# Replacements in a minibinder for a Brochothrix protein-tyrosine-phosphatase

The target is a protein-tyrosine-phosphatase from Brochothrix.

Target sequence: MKMKMNLHNPFIKLEGAVNVRDLGNYVTTENRVTKSNRLIRGAALNDITAADKAKIYDELNIRQVIDFRTLAEIAELPNQRIEGVVDTNIAVMSDLGHGASLADIIAEVSKAPTSNAFLMEINRRLVIEETAQAGYRQFMQGLLATPDSATYWHCAAGKDRTGFGAALILKTLAVDNKTILRDYLLSNPGRAEENKRKLAEISASMPLEPAVYQAIKRGLEVNGHYILNALQTIDDNYGSTTDYLHEVIGFSENDINDFKQIYLK

Starting binder sequence: MKTNAEKLKELYKELKKAIEEGEEDEELLDKLEDSLFTVMNQILYKGDDSEEAQEYLERAFNALTFDDYEDFIEYMEKYFEKV

Backbone model:
């Protein structure tokens, strides 16, 4: 039995980062296609190797890295430097609130191990909070300003903050919500081995009740309802994604058209 | 008038049969994926389904996306047991 694969393999293998993938080759509702080697997402670059740096610069043509992490996260695990690449920090979550760090997830899911409420709320906050809105505005405006090379954007894991950034890009390019959901869910296979390793480390360092273990496991993954809730929050608070792009991201219709000219073929 | 959940169940039965017979049917797969997405969207605001049932549907969608038809069938069966 064989069903048709709906994607070429979008994953890019790096030695020191996981969940790295290209947003190319998505079909839009206008029957255009997203360009490859322009928009690349993934996990943090704190452990990349010299071979990885060469691949990022030479093969992927990445000249800009956008780091969505908080200053505290960066201080703990700073990215490796890549000569010729501009590394810009755009924190999309407040240092004052509990965020999407592993420690934050463990603490919050332990309080209510049978509920996804905390994980759902992360994505709602990315839509409505001033810090997130300002950060994604800066991110999207920067993509308009970078027409000739690739951008890599990331958070710690490359799933939540990074995933909402991917969704904003794809919505701007007129990719449908089903395809956006498929891209979002790629973080689960993209992190599968790293998540197994992390769970094993946590289990070895402390006894966990089964419900807490499962809650941590869920916290290391994504659920499609997280991104769908974010998209619905946009509609509920702004009326449409187009209105959100105008009001929060600051894109005019000309900016949206320019964005499409840069990133679609 | 059939609900979206009833439509999904009918398409699932057709797709499961095609998978078991080794048949390729891209049109049926597309219809099932659209129906599954519609049900996932509806669940978002009801709050009536258990988080466990919601997770099964999510895992079924993910499995189908990566052509893991054994996991797809397993999670769809678990979803239908909950609803």
């Amino acid at each position: 039995m064989k069903m048709k694969m709906n994607l070429h393999n979008p994953f890019i293998k790096l030695e020191g980062a996981v969940n790295v993938r290209d947003l190319g080759n998505y079909v839009t509702t206008e029957n255009r296609v997203t360009k490859s080697n322009r928009l690349i997402r993934g996990a943090a670059l704190n452990d990349i190797t010299a071979a990885d740096k060469a691949k990022i610069y030479d093969e992927l043509n990445i000249r800009q890295v956008i780091d969505f992490r908080t200053l505290a996260e960066i201080a703990e695990l700073p990215n490796q430097r890549i000569e010729g690449v501009v590394d810009t920090n755009i924190a999309v979550m407040s240092d004052l609130g509990h965020g999407a760090s592993l420690a934050d997830i463990i603490a919050e899911v332990s309080k209510a191990p049978t509920s996804n409420a905390f994980l759902m709320e992360i994505n709602r906050r990315l839509v409505i909070e001033e810090t997130a809105q300002a950060g994604y505005r800066q991110f999207m405006q920067g993509l308009l300003a970078t027409p000739d090379s690739a951008t890599y954007w990331h958070c710690a894991a490359g799933k939540d903050r990074t995933g909402f950034g991917a969704a904003l890009i794809l919505k701007t390019l007129a990719v449908d919500n089903k395809t956006i959901l498929r891209d979002y869910l790629l973080s689960n296979p993209g992190r599968a081995e790293e998540n197994k390793r992390k769970l094993a480390e946590i289990s070895a360092s402390m006894p966990l009740e089964p419900a807490v273990y499962q809650a941590i496991k869920r916290g290391l993954e994504v659920n499609g309802h997280y991104i769908l809730n974010a998209l619905q929050t946009i509609d509920d608070n702004y009326g449409s994604t187009t209105d959100y792009l105008h009001e929060v991201i600051g894109f005019s219709e000309n900016d949206i058209n320019d964005f499409k000219q840069i990133y679609l073929k | 008038m059939k609900t979206n959940a009833e439509k999904l169940k009918e398409l699932y039965k057709e797709l499961k049969k095609a998978i078991e017979e080794g048949e390729e049917d891209e049109e049926l797969l597309d219809k099932l994926e659209d129906s599954l997405f519609t049900v996932m969207n509806q669940i978002l605001y009801k709050g009536d389904d258990s988080e466990e049932a919601q997770e099964y549907l999510e895992r079924a969608f993910n499995a189908l996306t990566f052509d893991d038809y054994e996991d797809f069938i397993e999670y769809m069966e678990k979803y239908f047991e909950k609803v």

All structures and changes in binding described here are predictions, not measurements.

## E24D and E55Y

Q: What do E24D, in a binder loop, and E55Y, in helix 3, do to the starting design?

A: The pair is predicted to be tolerated, with little change, so the starting design remains the current lead. The shorter Asp24 loses contact with the target's Lys2. Glu55 only grazes the target's Arg218 and Asn223, whereas Tyr55 hydrogen-bonds to its Glu221. The pose shifts: binder Phe66 gains target Phe11, while binder Phe37 leaves target Leu228. Gains and losses may cancel.

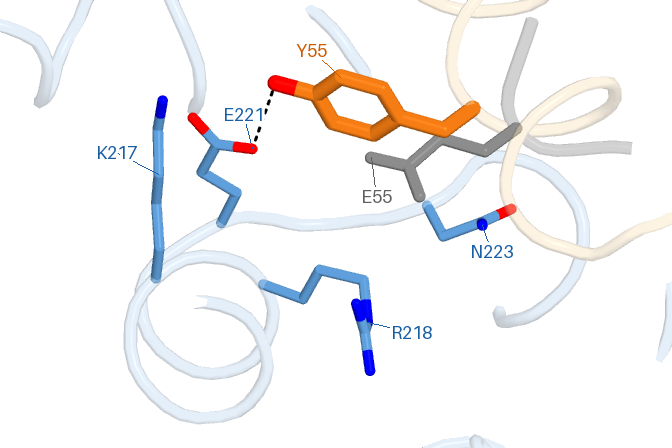
E55Y near the target's Lys217, Arg218, Glu221 and Asn223, with the old side chain gray, the new one orange and target residues blue. Dashes in these pictures mark polar contacts in a single prediction; the text follows the consensus of the predictions, so the two can differ.

## E26N

Q: What happens when Glu26, in binder helix 2, becomes a neutral asparagine?

A: Computed binding stays about level, and the current lead is unchanged. Glu26 packs against the target's Lys4 and forms a salt bridge with it, while Asn26 makes no lasting contact. That charge pair appears to contribute little.

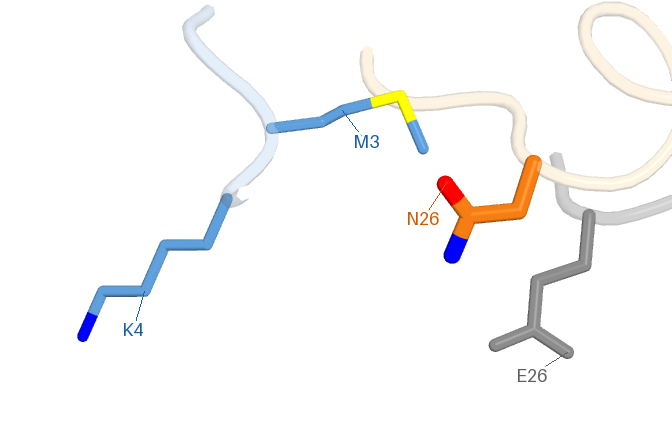
E26N beside the target's Met3 and Lys4.

## F61I and D67F

Q: How does the binder fare with F61I in helix 3 and D67F in the following loop?

A: The predicted effect is negative, and both are dropped. In the current lead, Phe61 rests on the target's Lys178, Leu181, Arg182 and Leu185, while Asp67 just brushes its Lys4 and Met5. The mutant cannot be placed reliably. Branched isoleucine may fit the patch poorly, or the new ring may be awkward, but neither replacement can be singled out.

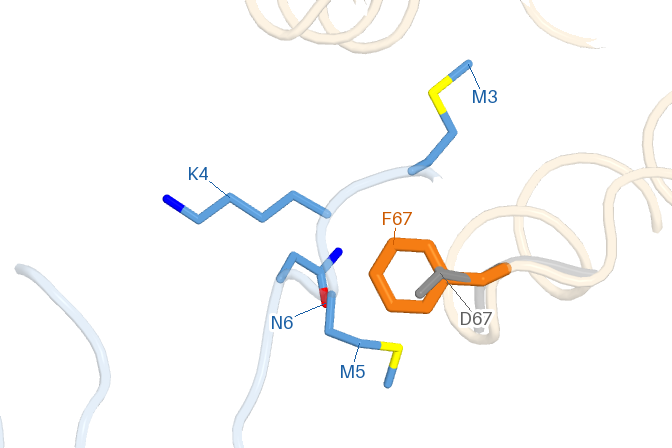
D67F, overlaid on the earlier pose, near the target's Met3, Lys4, Met5 and Asn6.

## Y45F and Q54K

Q: What follows from Y45F in binder helix 2 together with Q54K in helix 3?

A: The mutant is about equal to the current lead by the score and is not kept. Tyr45 scarcely reaches the target's Gln232, but without the hydroxyl, Phe45 packs against both Gln232 and Asn229. Lys54 gives up the contact Gln54 makes with the target's His225. One change may offset the other.

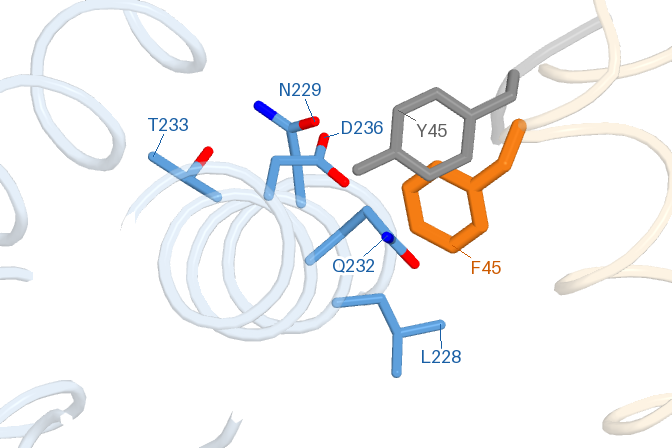
Y45F near the target's Leu228, Asn229, Gln232, Thr233 and Asp236.

## E26A

Q: What if binder Glu26 is trimmed to alanine?

A: E26A is predicted to be neutral, and the current lead stands. The packing and salt bridge with the target's Lys4 disappear, as they do with asparagine. Together these mutants suggest that the pairing is dispensable, perhaps because water competes well for exposed charges.

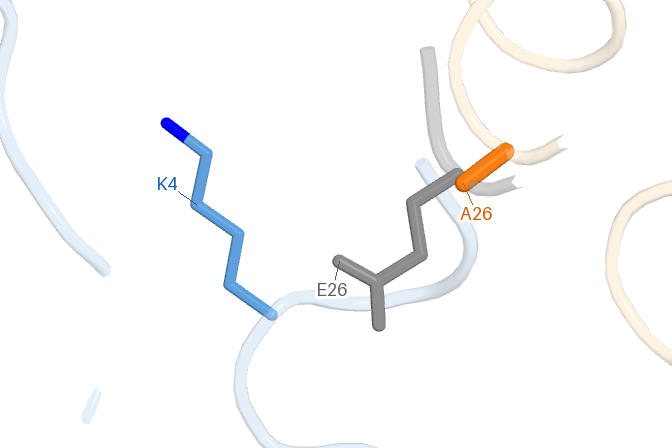
E26A beside the target's Lys4.

## L15Y and E33K

Q: What comes of combining L15Y in binder helix 1 with E33K in helix 2?

A: This mutant is expected to be a weaker binder and is discarded. Leu15 has only a glancing contact with the target's Met3, while Glu33 forms a salt bridge with its Arg182. No dependable pose emerges for the mutant. Lys33 would bring positive charge to a positive patch, a plausible cause, although the bulkier Tyr15 could also contribute.

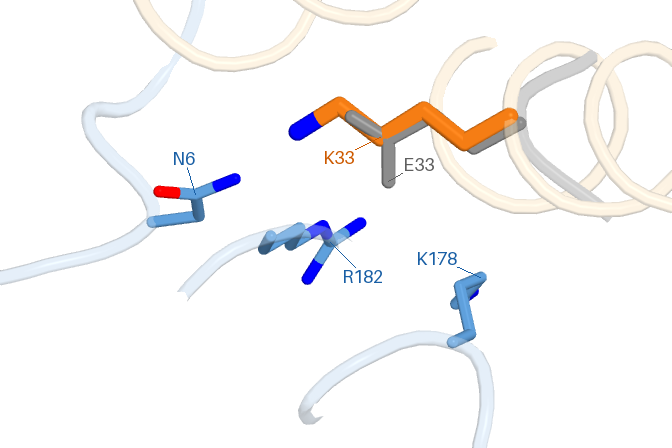
E33K, overlaid on the earlier pose, near the target's Asn6, Lys178 and Arg182.

## E58D

Q: What does shortening Glu58, in binder helix 3, by one carbon do?

A: Computed binding goes up sharply, and E58D becomes the current lead. Glu58 packs on the target's Asn223 and His225, hydrogen-bonding to His225 and to the backbone of Gly224 and His225. Asp58 keeps the His225 bonds and now packs against Gly224 instead of bonding to it.

Elsewhere, binder Glu33 gains packing on target Lys178, binder Met40 reaches target Leu228, and binder Glu51 hydrogen-bonds to target Ser115. A carboxylate suits the backbone NH groups often exposed at the start of a helix, and the shorter one probably lets the binder sit closer.

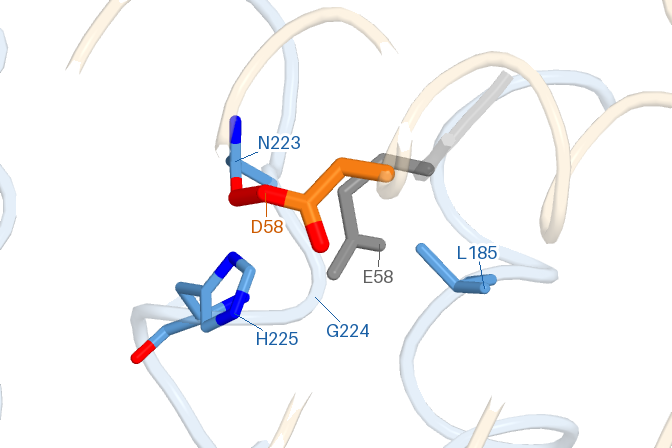
E58D among the target's Leu185, Asn223, Gly224 and His225.

## Y45A and D58R

Q: How do Y45A in binder helix 2 and D58R in helix 3 compare with the current lead?

A: They are predicted to be severely damaging, so Tyr45 and Asp58 stay. The mutant has no trustworthy pose. Alanine removes a ring that now packs on the target's Gln232, and arginine puts a long, positive hydrogen-bond donor where a small acceptor meets the target's His225. D58R is the likelier cause, though it is not tested alone.

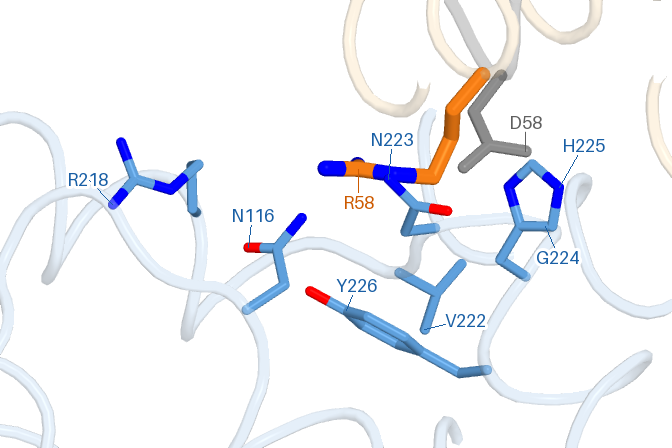
D58R, overlaid on the earlier pose, near the target's Asn116, Arg218 and Val222 through Tyr226.

## T65E

Q: What is the effect of an acid in place of Thr65, in binder helix 3?

A: Computed binding goes down, and T65E is left behind. Thr65 packs on the target's Arg182, and Glu65 keeps that contact while adding a salt bridge. However, binder Glu55 loses a hydrogen bond to target Asn223. The new charge pair seems not to repay a disturbance farther along the helix.

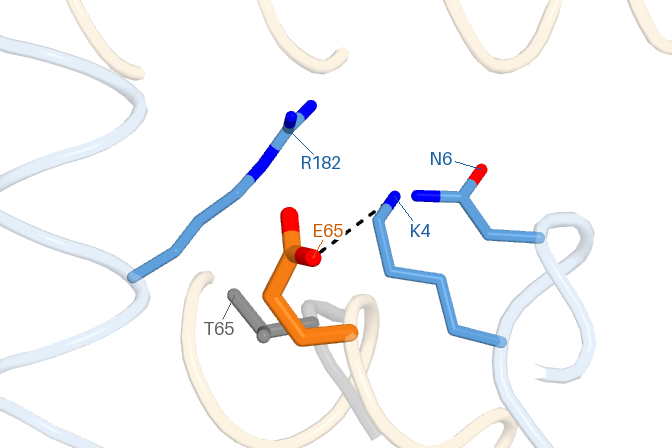
T65E near the target's Lys4, Asn6 and Arg182.

## F66M

Q: How does methionine perform in place of Phe66, at the end of binder helix 3?

A: F66M is inferior by the score, so phenylalanine stays. Its ring covers the target's Leu185, Leu186 and Pro189, whereas Met66 retains only Pro189. Binder Met40 gains target Leu181, but binder Glu51 and Glu55 lose their bonds to target Ser115 and Asn223, respectively. A broad ring probably fills this hydrophobic patch better and steadies the helix.

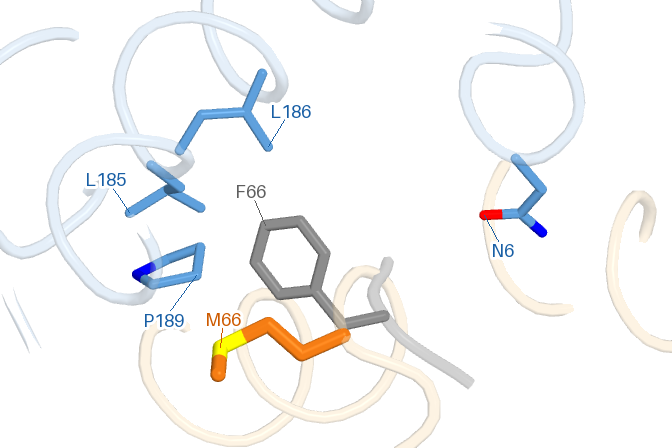
F66M near the target's Asn6, Leu185, Leu186 and Pro189.

## E33T and N62D

Q: What results from E33T in binder helix 2 with N62D in helix 3?

A: The predicted effect is negative, and the current lead is retained. Glu33 forms salt bridges with the target's Lys178 and Arg182, while Thr33 only skims Lys178. Asn62 hydrogen-bonds to the target's Asn188, whereas Asp62 packs on its Leu185 and bonds to its Gly224 backbone. The binder adopts a different pose, and either lost pairing could be responsible.

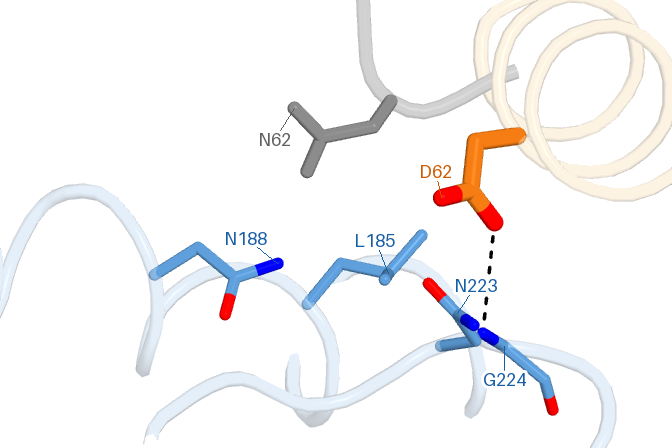
N62D near the target's Leu185, Asn188, Asn223 and Gly224.

## F61M

Q: What happens when Phe61, in binder helix 3, becomes methionine?

A: F61M is predicted to be advantageous and joins Asp58 in the current lead. Phe61 packs on the target's Leu181, Arg182 and Leu185, but Met61 touches only Leu181. Binder Met40 gains target Gly224, while binder Glu33 stops packing on target Lys178. These contacts do not readily explain the gain. A flexible, unbranched side chain may let its neighbours settle more comfortably.

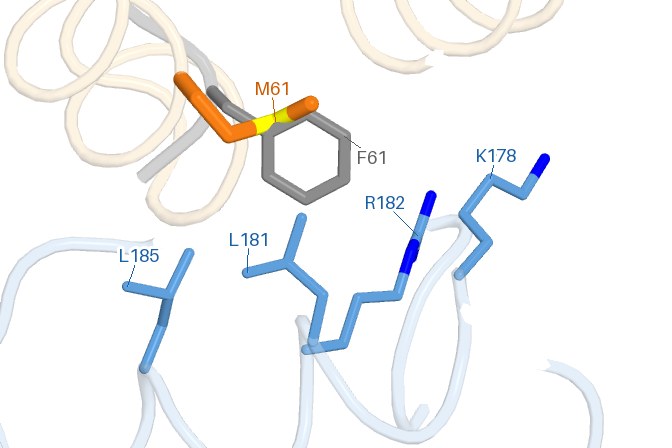
F61M near the target's Lys178, Leu181, Arg182 and Leu185.

## M61F and N62Q

Q: What if M61F restores the ring while N62Q lengthens its neighbour in binder helix 3?

A: Computed binding hardly moves, so Met61 and Asn62 remain. Phe61 again spreads beyond the target's Leu181 to its Lys178, Arg182 and Leu185. Gln62 keeps the bond to target Asn188 and adds packing on Leu185, and binder Glu33 repacks on target Lys178. Against this, binder Met40 leaves target Gly224 and binder Asp58 loses its bond to the target's His225 backbone, which may cancel the extra packing.

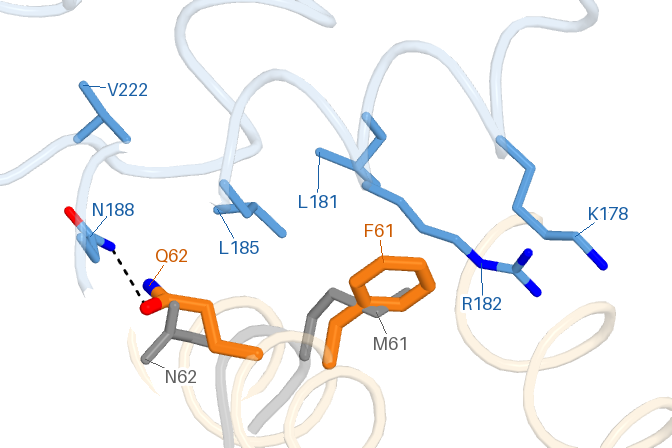
M61F and N62Q near the target's Lys178, Leu181, Arg182, Leu185, Asn188 and Val222.

## R59K

Q: What does exchanging Arg59 for lysine do in binder helix 3?

A: The mutant is expected to be a much weaker binder, and arginine is kept. Arg59 forms a salt bridge with the target's Glu221, despite lying near its positive Arg218. Lys59 holds no steady contact, and binder Glu55 loses its bond to target Asn223. Charge alone seems insufficient: arginine's reach and flat, multi-donor tip probably matter.

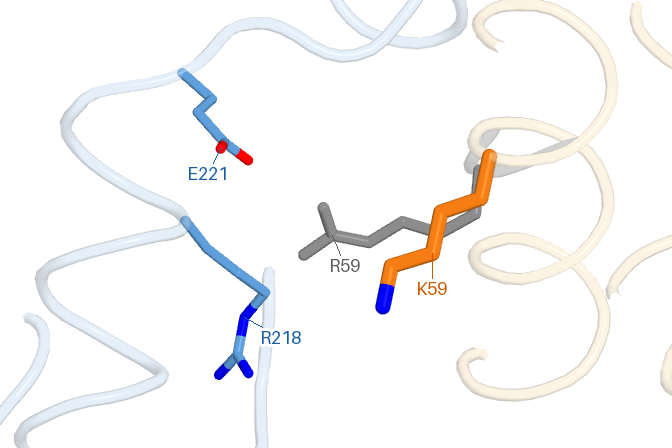
R59K near the target's Arg218 and Glu221.

## L29Y and D67L

Q: How does the binder respond to L29Y in helix 2 and D67L in the loop after helix 3?

A: The mutant is superior by the score, and both replacements enter the current lead. Leu29 packs on the target's Met3, while Tyr29 lies against its Lys4. Asp67 hardly meets the target's Met1 and Lys2, but Leu67 packs on its Met3 and Lys4. Binder Asp30 gains a salt bridge to target Lys4, and binder Glu33 packs on target Lys178. Nonpolar surfaces plausibly suit the methionine and the lysine's carbon chain, though the credit cannot be divided between the replacements.

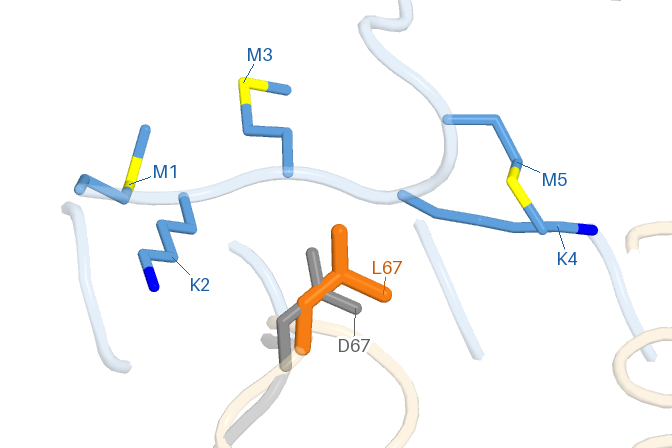
D67L beside the target's Met1 through Met5.

## Q54F

Q: What does an aromatic ring do in place of Gln54, in binder helix 3?

A: Computed binding goes down steeply, and Q54F is rejected. Gln54 packs on the target's His225, and Phe54 contacts Gly224 as well. But the pose shifts, and binder Met40 loses its backbone hydrogen bond to target His225 and its packing on His225 and Leu228. The rigid ring probably crowds this site, whereas the flexible lysine tolerated earlier alongside Y45F can turn away.

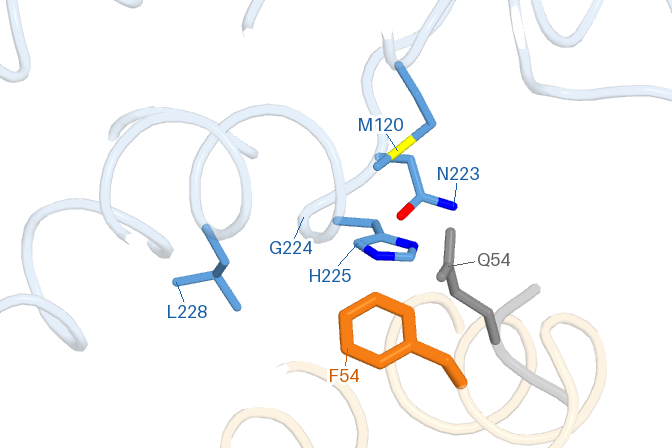
Q54F near the target's Met120, Asn223, Gly224, His225 and Leu228.

## N62Q

Q: How does N62Q, in binder helix 3, behave on its own?

A: It is predicted to be damaging, so Asn62 stays. Gln62 again keeps the bond to target Asn188 and adds Leu185, and binder Asn41 gains target Leu228. However, binder Tyr29 leaves target Lys4, and binder Asp58 loses its hydrogen bonds to target His225. Both Gln62 mutants disturb Asp58, suggesting that the extra length interferes there, although the earlier one, with Phe61, breaks even.

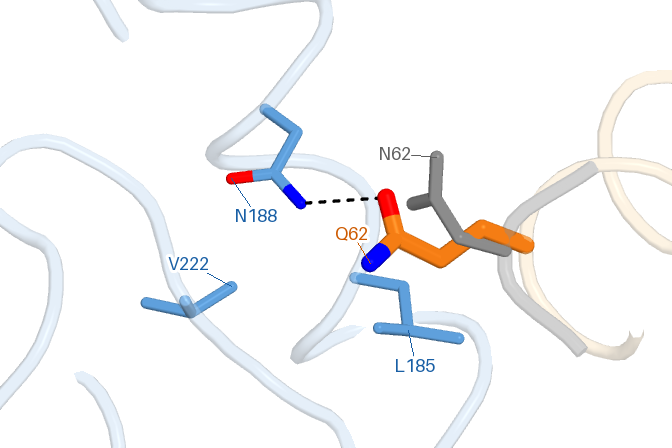
N62Q near the target's Leu185, Asn188 and Val222.

## What this target wants from a binder

The best design carries L29Y, E58D, F61M and D67L. It has a confidently modelled interface and is expected to be a far stronger binder than the starting design.

Final binder sequence: MKTNAEKLKELYKELKKAIEEGEEDEELYDKLEDSLFTVMNQILYKGDDSEEAQEYLDRAMNALTFLDYEDFIEYMEKYFEKV

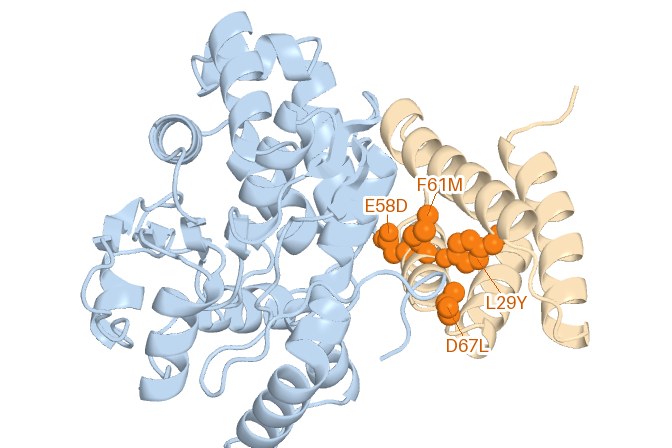
The whole final complex, with the target pale blue, the binder pale orange and side chains that differ from the start as orange spheres.

The predictions favor a close fit around the target's Asn223, Gly224 and His225, with a short acid at binder position 58 and binder Met40, Leu44 and Gln54 packed against His225. On the polar side of binder helix 3, they favor Arg59 and Asn62, with Glu51 and Glu55 hydrogen-bonding to target Ser115 and Asn223, respectively.

For hydrophobic packing, they favor flexible Met61 against target Leu181 and aromatic Phe66 across target Leu185, Leu186 and Pro189, while binder Phe37 spans target Leu181 and Leu228. Binder Tyr29 and Leu67 together cover the target's Met3 and Lys4. Acids at binder positions 30, 33 and 34 complement the target's Lys4, Lys178 and Arg182, while the acid at 26 appears optional.

The predictions disfavor a ring at binder position 54, lysine at 59, glutamate at 65, methionine at 66 and, alongside Met61, glutamine at 62. Positive charge at 33 or 58 also looks unfavorable, though each is seen only with a second replacement. Above all, they argue against adding a contact at the expense of the network around the target's His225.